Side-chain substitutions in a nanobody against a tRNA-binding domain-containing protein

The surface that the nanobody covered on its target, a tRNA-binding domain-containing protein, was made of several strands, a short helical stretch and the neighboring loops. It mixed aliphatic and aromatic side chains with charges of both signs. Structures and outcomes alike were computed rather than measured, with every gain, loss or retention of binding predicted computationally.

Target sequence: MNRLKERTDYETFQKLDIRIGRIISVDSFPEARKPAYKLKIYFGDDIGILNSSAQITNYKPEDLLGRLVVAVVNFPPKRVANFISQVLVLGSITKDGVKLLSVDEGAVPGDYVA

Starting nanobody sequence: QVQLQESGGGLVQAGGSLRLSCTTSGRISDLYSMSWFRQAPGEEREFVGAIFVEVSATYYADSVKGRFTISRDNAKNTFYLQMNSLKTEDTAVYYCAAPRGTRPVRLSNIDYWGQGTQVTVSS

The predicted pose of the binder on its target:
């Protein structure tokens, strides 16, 4: 289950567009099959605001609102029930749920992640 | 250092409206976010809503959605809380608040508080 994945290269990694975003809205998502929130995330003026369906209900909404997150922004949009999810918020997969990646104070929405 | 000062509180009948102001010591464009909290007697401070300055996006607690609106006037260095369709359960001291930097808007992250303004809604 936690075996090392097959080797890849830096060129493949560079195809991912990974950015810092700020959660600006957290809404319930009762239509989702698994517990999830609907998020709006600001990624700076060039990208703007994108939507995410994220299975992070182990967090209270007040712990998420205004939080900086790390997300992949260039996957094809994915329909989840009645919602279009545009970005993948990154985190550690643990037995107690997803634990979000954090970034030091000073990072801003739209920053690249490498 | 950010200094915050609320004003505009008072006594209002249920169903009425009131507009609170939060004046800041610096330019509001220099803040990442500003939040309104309220505290009824014997209770902890409760989140009411927030504005994220960089996009002017607003977010509200479920108890006030559709009734309360946050706005700003950059020229006056002031945030506003427009409260409509007031209920007796809205009676509280209202605070404007800001975290330092880009922290989440949760209560424990607030570094700068105003002194508060009393809102009393009578039946």
């Amino acid at each position: 289950m936690n075996r090392l994945k097959e080797r890849t290269d830096y060129e493949t990694f560079q195809k991912l567009d990974i950015r810092i975003g700020r959660i600006i809205s957290v809404d319930s998502f009762p239509e989702a099959r698994k517990p999830a929130y609907k998020l709006k995330i600001y990624f700076g003026d060039d990208i703007g605001i994108l939507n995410s369906s994220a299975q992070i209900t182990n967090y209270k909404p007040e712990d998420l609102l205004g939080r900086l997150v790390v997300a992949v922004v260039n996957f094809p949009p994915k329909r989840v029930a009645n919602f279009i999810s545009q970005v993948l918020v990154l985190g550690s997969i643990t037995k107690d749920g997803v634990k979000l990646l954090s970034v030091d104070e000073g990072a801003v929405p739209g920053d690249y992640v490498a | 250092q950010v200094q915050l000062q609320e004003s505009g509180g008072g006594l209002v009948q249920a169903g009425g409206s009131l507009r609170l102001s939060c004046t800041t010591s610096g330019r509001i464009s220099d803040l990442y976010s500003m939040s309104w909290f309220r505290q009824a007697p014997g209770e902890e401070r409760e989140f009411v809503g927030a504005i994220f300055v960089e996009v002017s996006a607003t977010y509200y607690a479920d108890s006030v959605k559709g009734r309360f609106t946050i706005s700003r006037d950059n020229a006056k260095n002031t945030f506003y809380l427009q409260m409509n369709s007031l209920k007796t359960e809205d009676t509280a001291v209202y605070y404007c608040a800001a975290p330092r930097g880009t922290r989440p808007v949760r209560l424990s992250n607030i570094d700068y508080w105003g002194q508060g303004t009393q809102v009393t809604v009578s039946s």

Each step made one substitution in the best design so far, called the incumbent, and was judged against it. Residues are numbered sequentially along each chain, not by an antibody scheme.

The first step was Phe52→Ile in the binder's CDR2, where the phenylalanine lay against target Arg22, Ile24, Leu65 and Gly66. The calculation disfavored it. No reliable bound arrangement emerged, which suggested that a smaller, branched side chain could not cover the patch spanned by the flat ring.

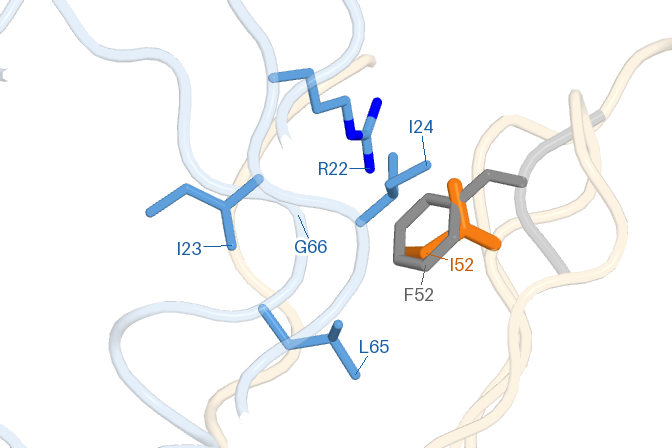
Phe52→Ile is shown with the old side chain in gray, the new one in orange, and target Arg22, Ile24, Leu65 and Gly66 in blue. Here and below, any dashes link polar atoms that lie close in one sampled model; the text follows the consensus of the predictions, so the two can differ.

Next came Leu31→Ile in CDR1, at a leucine with no lasting contact with the target. The substitution was favored, and the variant became the incumbent. Isoleucine made no lasting contact either, so the interface contacts did not explain the gain.

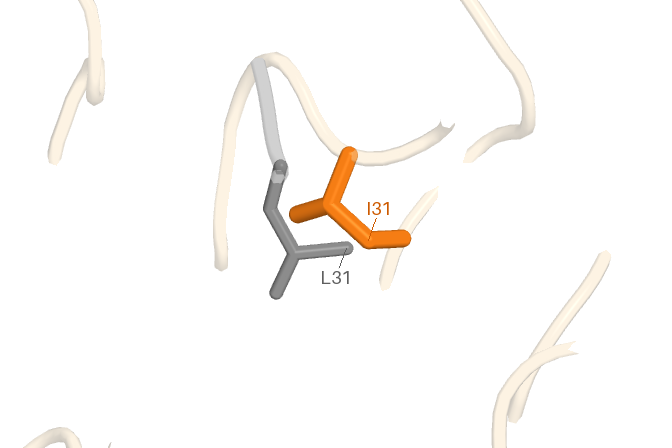
Leu31→Ile is shown with no target residue near enough to be drawn.

Val55→Met changed a CDR2 residue that rested on target Tyr42 and Ile49. This was disfavored. Methionine kept the contact with Tyr42 but lost Ile49, so the compact valine probably fitted this hydrophobic spot better than a longer, flexible chain.

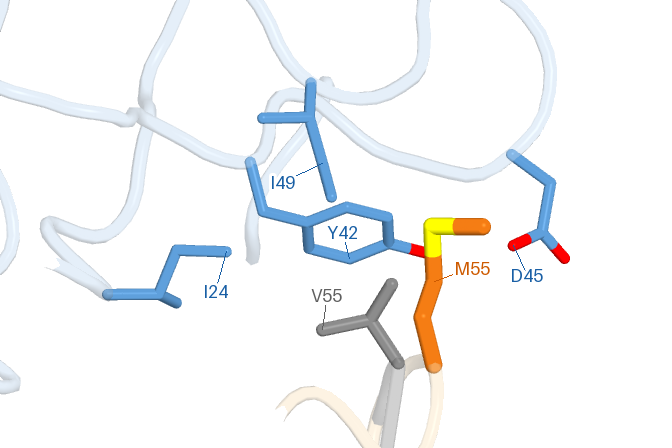
Val55→Met appears beside target Ile24, Tyr42, Asp45 and Ile49.

In CDR3, Pro104→Gly removed a ring that sat against target Asp63 and Arg67. The calculation was essentially indifferent, and the incumbent kept its proline. Glycine only grazed target Leu65, Gly66 and Arg67, while binder Tyr32 gained a contact with target Gly66 and binder Thr102 lost one with target Arg22. These shifts may have roughly canceled.

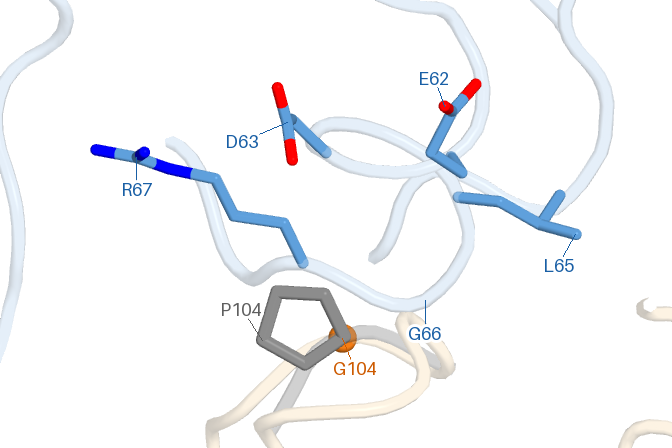
Pro104→Gly is drawn with target Asp63, Leu65, Gly66 and Arg67.

The fifth step applied Phe52→Ile to the design carrying Ile31, in which the ring still touched target Arg22, Ile24, Leu65 and Gly66. It was strongly disfavored. Again the variant could not be placed on the target with confidence, consistent with a need for the broad aromatic face.

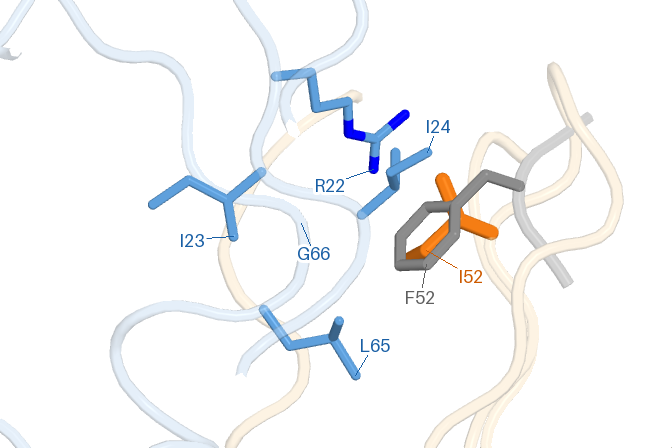
Phe52→Ile is seen among target Arg22, Ile23, Ile24, Leu65 and Gly66.

Glu54→Asp shortened a CDR2 side chain that formed a salt bridge with target Arg22 and leaned on target Tyr42. The calculation disfavored the shorter acid. Aspartate retained both interactions, so the contacts alone gave no explanation, although glutamate's extra methylene may have allowed a better geometry.

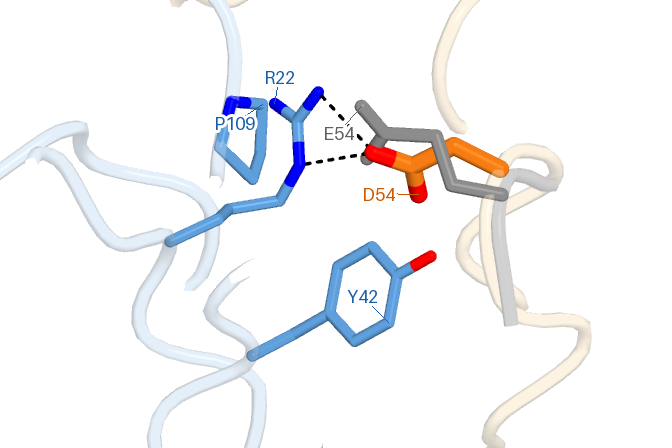
Glu54→Asp is shown near target Arg22, Tyr42 and Pro109.

Also in CDR2, Tyr59→Lys replaced a residue that lay over target Ser25, Val26 and Leu65 and hydrogen-bonded to the backbone of Val26. It was disfavored by a wide margin, and no dependable model of the complex resulted. Lysine presumably could not reproduce the pairing of a rigid packing surface with a well-positioned hydroxyl.

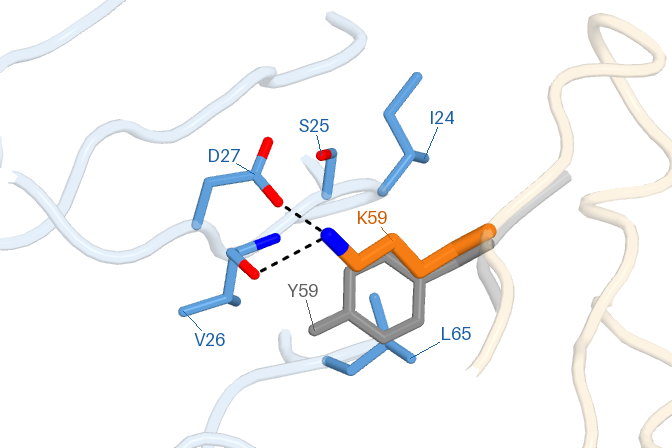
Tyr59→Lys appears with target Ser25, Val26, Asp27 and Leu65.

The eighth step, Arg106→Tyr, altered a CDR3 residue that touched Glu62 and Asp63 in the target's helical stretch and made a salt bridge with Asp63. The variant was disfavored. Tyrosine reached only Glu62. Elsewhere, binder Arg103 gained a backbone hydrogen bond to target Arg22, but binder Glu54 lost its salt bridge to that residue. The lost charge pairing probably outweighed the new bond.

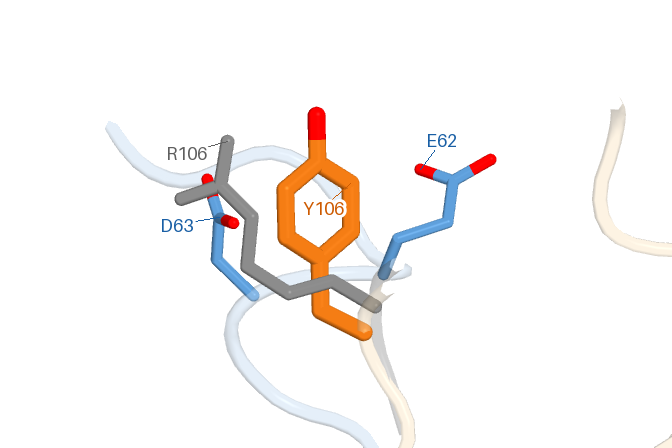
Arg106→Tyr is drawn beside target Glu62 and Asp63.

Val105→Tyr involved the adjacent CDR3 residue, which nestled against target Leu65 and shared a backbone-to-backbone hydrogen bond with it. The calculation strongly disfavored the change. Tyrosine preserved both interactions, yet binder Glu54 lost its salt bridge to target Arg22, binder Thr102 its contact with the same arginine, and binder Pro104 its contact with target Arg67. The site seemed suited to a small nonpolar group, with extra bulk disturbing the fit elsewhere.

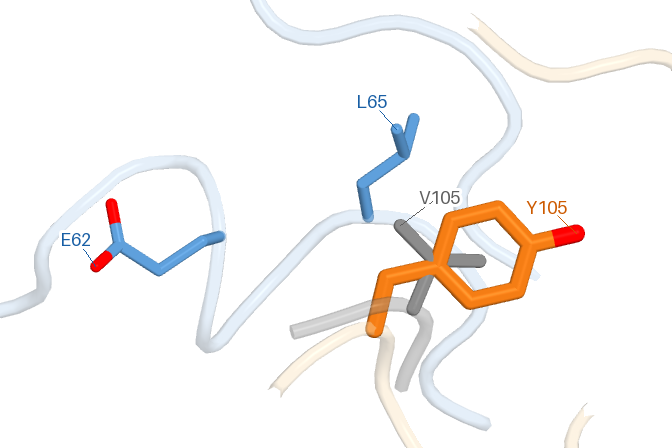
Val105→Tyr is shown with target Glu62 and Leu65.

Near the start of CDR3, Pro99→Ile exchanged a residue that had no persistent contact with the target. The calculation favored it, and Ile99 joined Ile31 in the incumbent. The isoleucine likewise made no persistent contact, but the backbone of binder Tyr32 gained a hydrogen bond to target Arg22. The benefit was plausibly indirect, arising from how the binder's loops settled together.

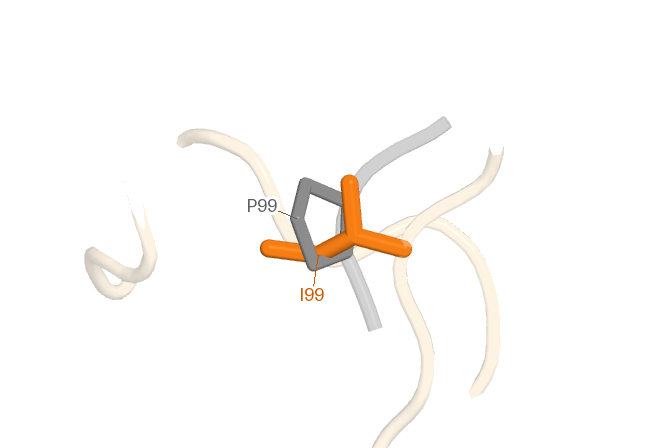
Pro99→Ile appears without target residues, none being close enough to draw.

Ser33→Ala took the hydroxyl from a CDR1 residue that only brushed target Arg22. This substitution was favored and carried forward. Alanine had no stable target contact, but its neighbor Tyr32 now lay against target Arg22 and Gly66 and hydrogen-bonded to the Gly66 backbone. Tyr32 gave up its own backbone bond to Arg22, and binder Thr102 lost its contact with that arginine. The gain probably came from the fuller engagement of the tyrosine side chain.

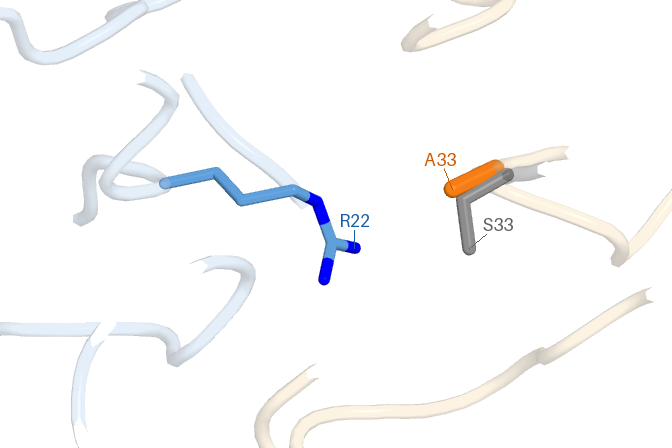
Ser33→Ala is seen next to target Arg22.

The twelfth step, Tyr32→Arg, replaced that tyrosine, with its packing against target Arg22 and Gly66 and its hydrogen bond to the latter. It was heavily disfavored. The new arginine still touched Arg22, bringing like charges together, and the interactions with Gly66 were gone. Their loss, compounded by repulsion, likely outweighed a new backbone hydrogen bond from binder Thr102 to target Glu105.

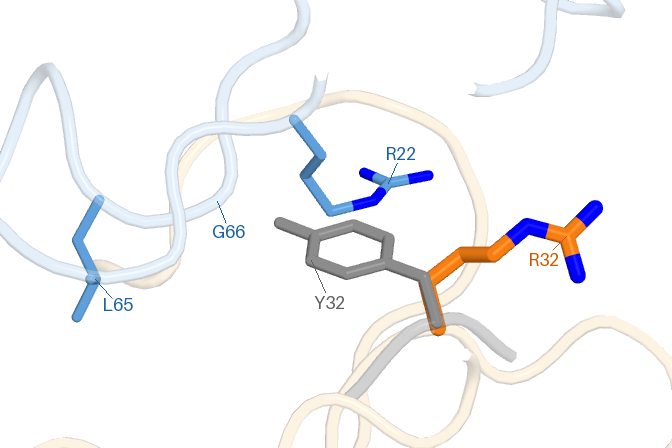
Tyr32→Arg is drawn with target Arg22, Leu65 and Gly66.

Phe52→Ile was then made in the incumbent carrying Ile31, Ala33 and Ile99, where the ring met target Arg22, Ile24, Leu65 and Gly66 as before. The calculation disfavored it strongly and gave no trustworthy placement of the binder. The changes in the other loops had apparently not made the ring dispensable.

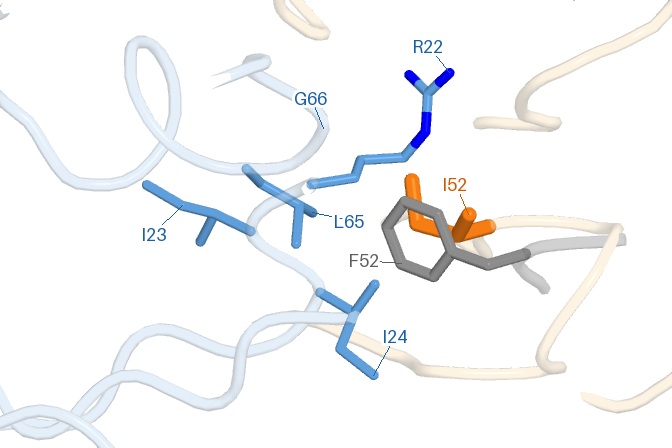
Phe52→Ile is shown against target Arg22, Ile24, Leu65 and Gly66.

Arg103→Tyr changed a CDR3 residue in only glancing contact with target Gly66 and Arg67. The substitution was disfavored. Tyrosine skimmed target Gly66 and Glu105, while binder Thr102 lost a backbone-to-backbone hydrogen bond with target Leu68 and binder Pro104 came away from target Arg67. Position 103 may therefore have mattered through the shape of the loop around it.

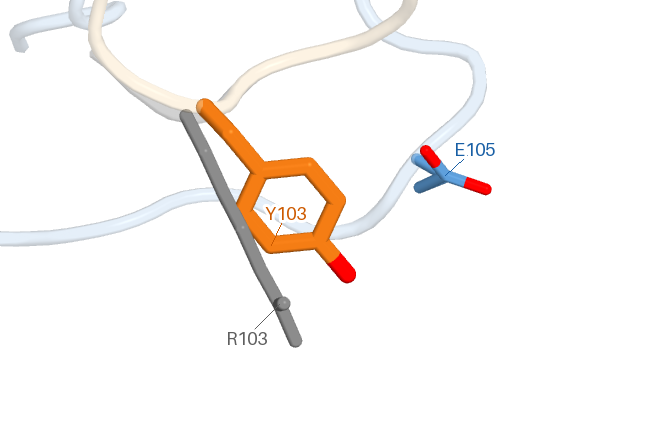
Arg103→Tyr appears near target Glu105.

With Val105→Lys, a long, charged chain took the place of the valine that touched target Leu65 and bonded to its backbone. This was disfavored by a large margin. The bound arrangement became uncertain, in keeping with a site that accommodated a compact hydrophobic group and offered little to a charge.

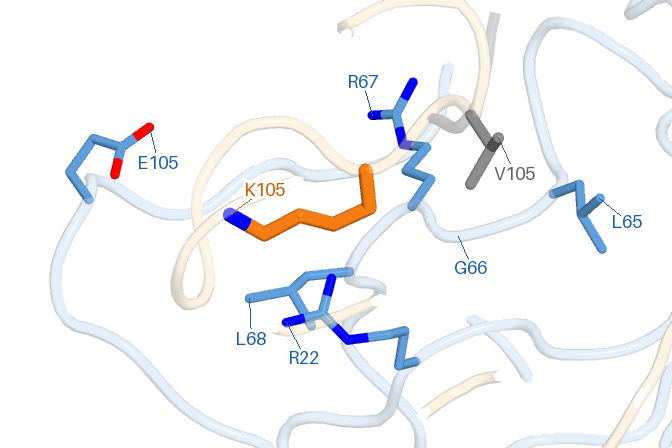
Val105→Lys, laid onto the earlier design's pose, is shown with target Arg22, Leu65, Gly66, Arg67, Leu68 and Glu105.

Tyr32→Trp enlarged the CDR1 ring that rested on target Arg22 and Gly66 and hydrogen-bonded to the Gly66 backbone. The calculation strongly disfavored it. Tryptophan touched both residues but lacked the hydrogen bond. Binder Phe52 also lost contact with target Arg22, binder Thr102 its backbone bond with target Leu68, and binder Pro104 its contact with target Arg67. Since arginine had also forfeited the Gly66 bond, tyrosine's hydroxyl and dimensions both seemed to count.

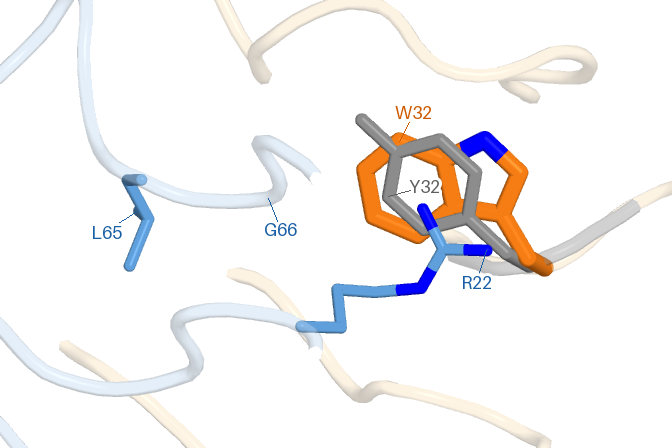
Tyr32→Trp is seen beside target Arg22, Leu65 and Gly66.

Val105→Gln put a neutral amide where valine had its packing and backbone pairing with target Leu65. It was heavily disfavored, and no convincing complex was obtained. Charge alone thus could not account for the results at this position. Tyrosine, lysine and glutamine are all longer and more polar than valine, and either property may have been responsible.

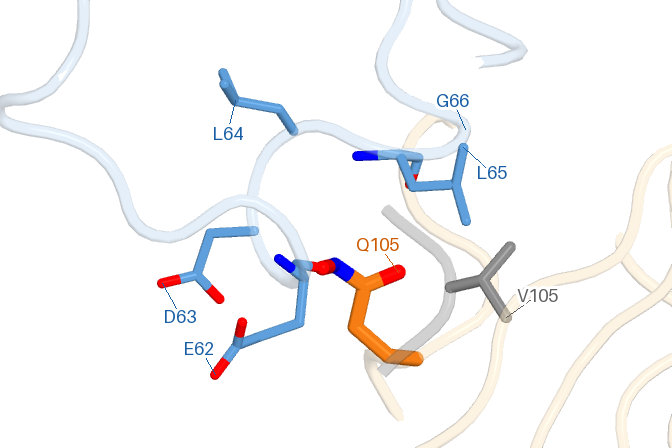
Val105→Gln is drawn with target Glu62, Asp63, Leu64, Leu65 and Gly66.

The best design of the series carried Leu31→Ile + Ser33→Ala + Pro99→Ile. The calculation strongly favored it over the starting nanobody and predicted its interface with confidence.

Final nanobody sequence: QVQLQESGGGLVQAGGSLRLSCTTSGRISDIYAMSWFRQAPGEEREFVGAIFVEVSATYYADSVKGRFTISRDNAKNTFYLQMNSLKTEDTAVYYCAAIRGTRPVRLSNIDYWGQGTQVTVSS

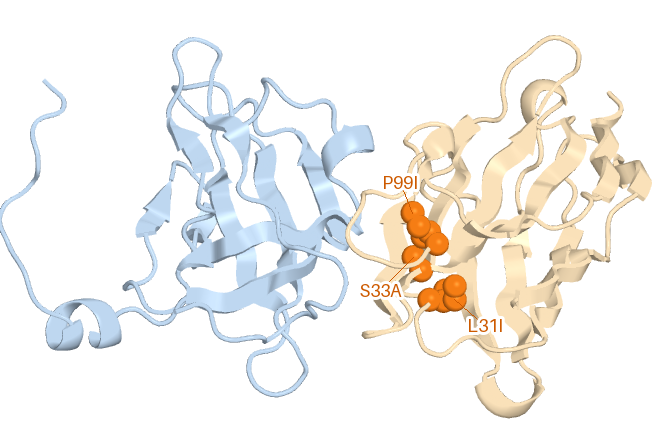
The whole final complex is shown with the target in pale blue, the binder in pale orange, and the side chains that differ from the start as orange spheres.

For this target, the predictions favored a binder that surrounded target Leu65 with aromatic and small nonpolar groups: framework Phe47, Phe52 and Tyr59 from CDR2, and Val105 from CDR3. The compact binder Val55 covered target Tyr42 and Ile49. Exposed target backbone supplied hydrogen bonds, with Gly66 and Val26 engaging the side chains of binder Tyr32 and Tyr59, and Leu68 and Leu65 pairing with the backbone of binder Thr102 and Val105. Opposite charges completed the site, matching binder Glu54 to target Arg22, binder Arg106 to target Asp63, and binder Lys65 to target Asp27. The roles of binder Phe47, Lys65 and Thr102 rested on modeled contacts alone, as none was varied.

The predictions argued against isoleucine at binder position 52, lysine at 59, arginine or tryptophan at 32, and longer, more polar side chains at 105. They counted less heavily against a shorter acid at 54, methionine at 55, and tyrosine in place of arginine at 103 or 106. What they favored was keeping the contact residues intact, with isoleucine at 31 and 99 and alanine at 33, nonpolar side chains that made no lasting contact with the target and may have helped position the loops that did.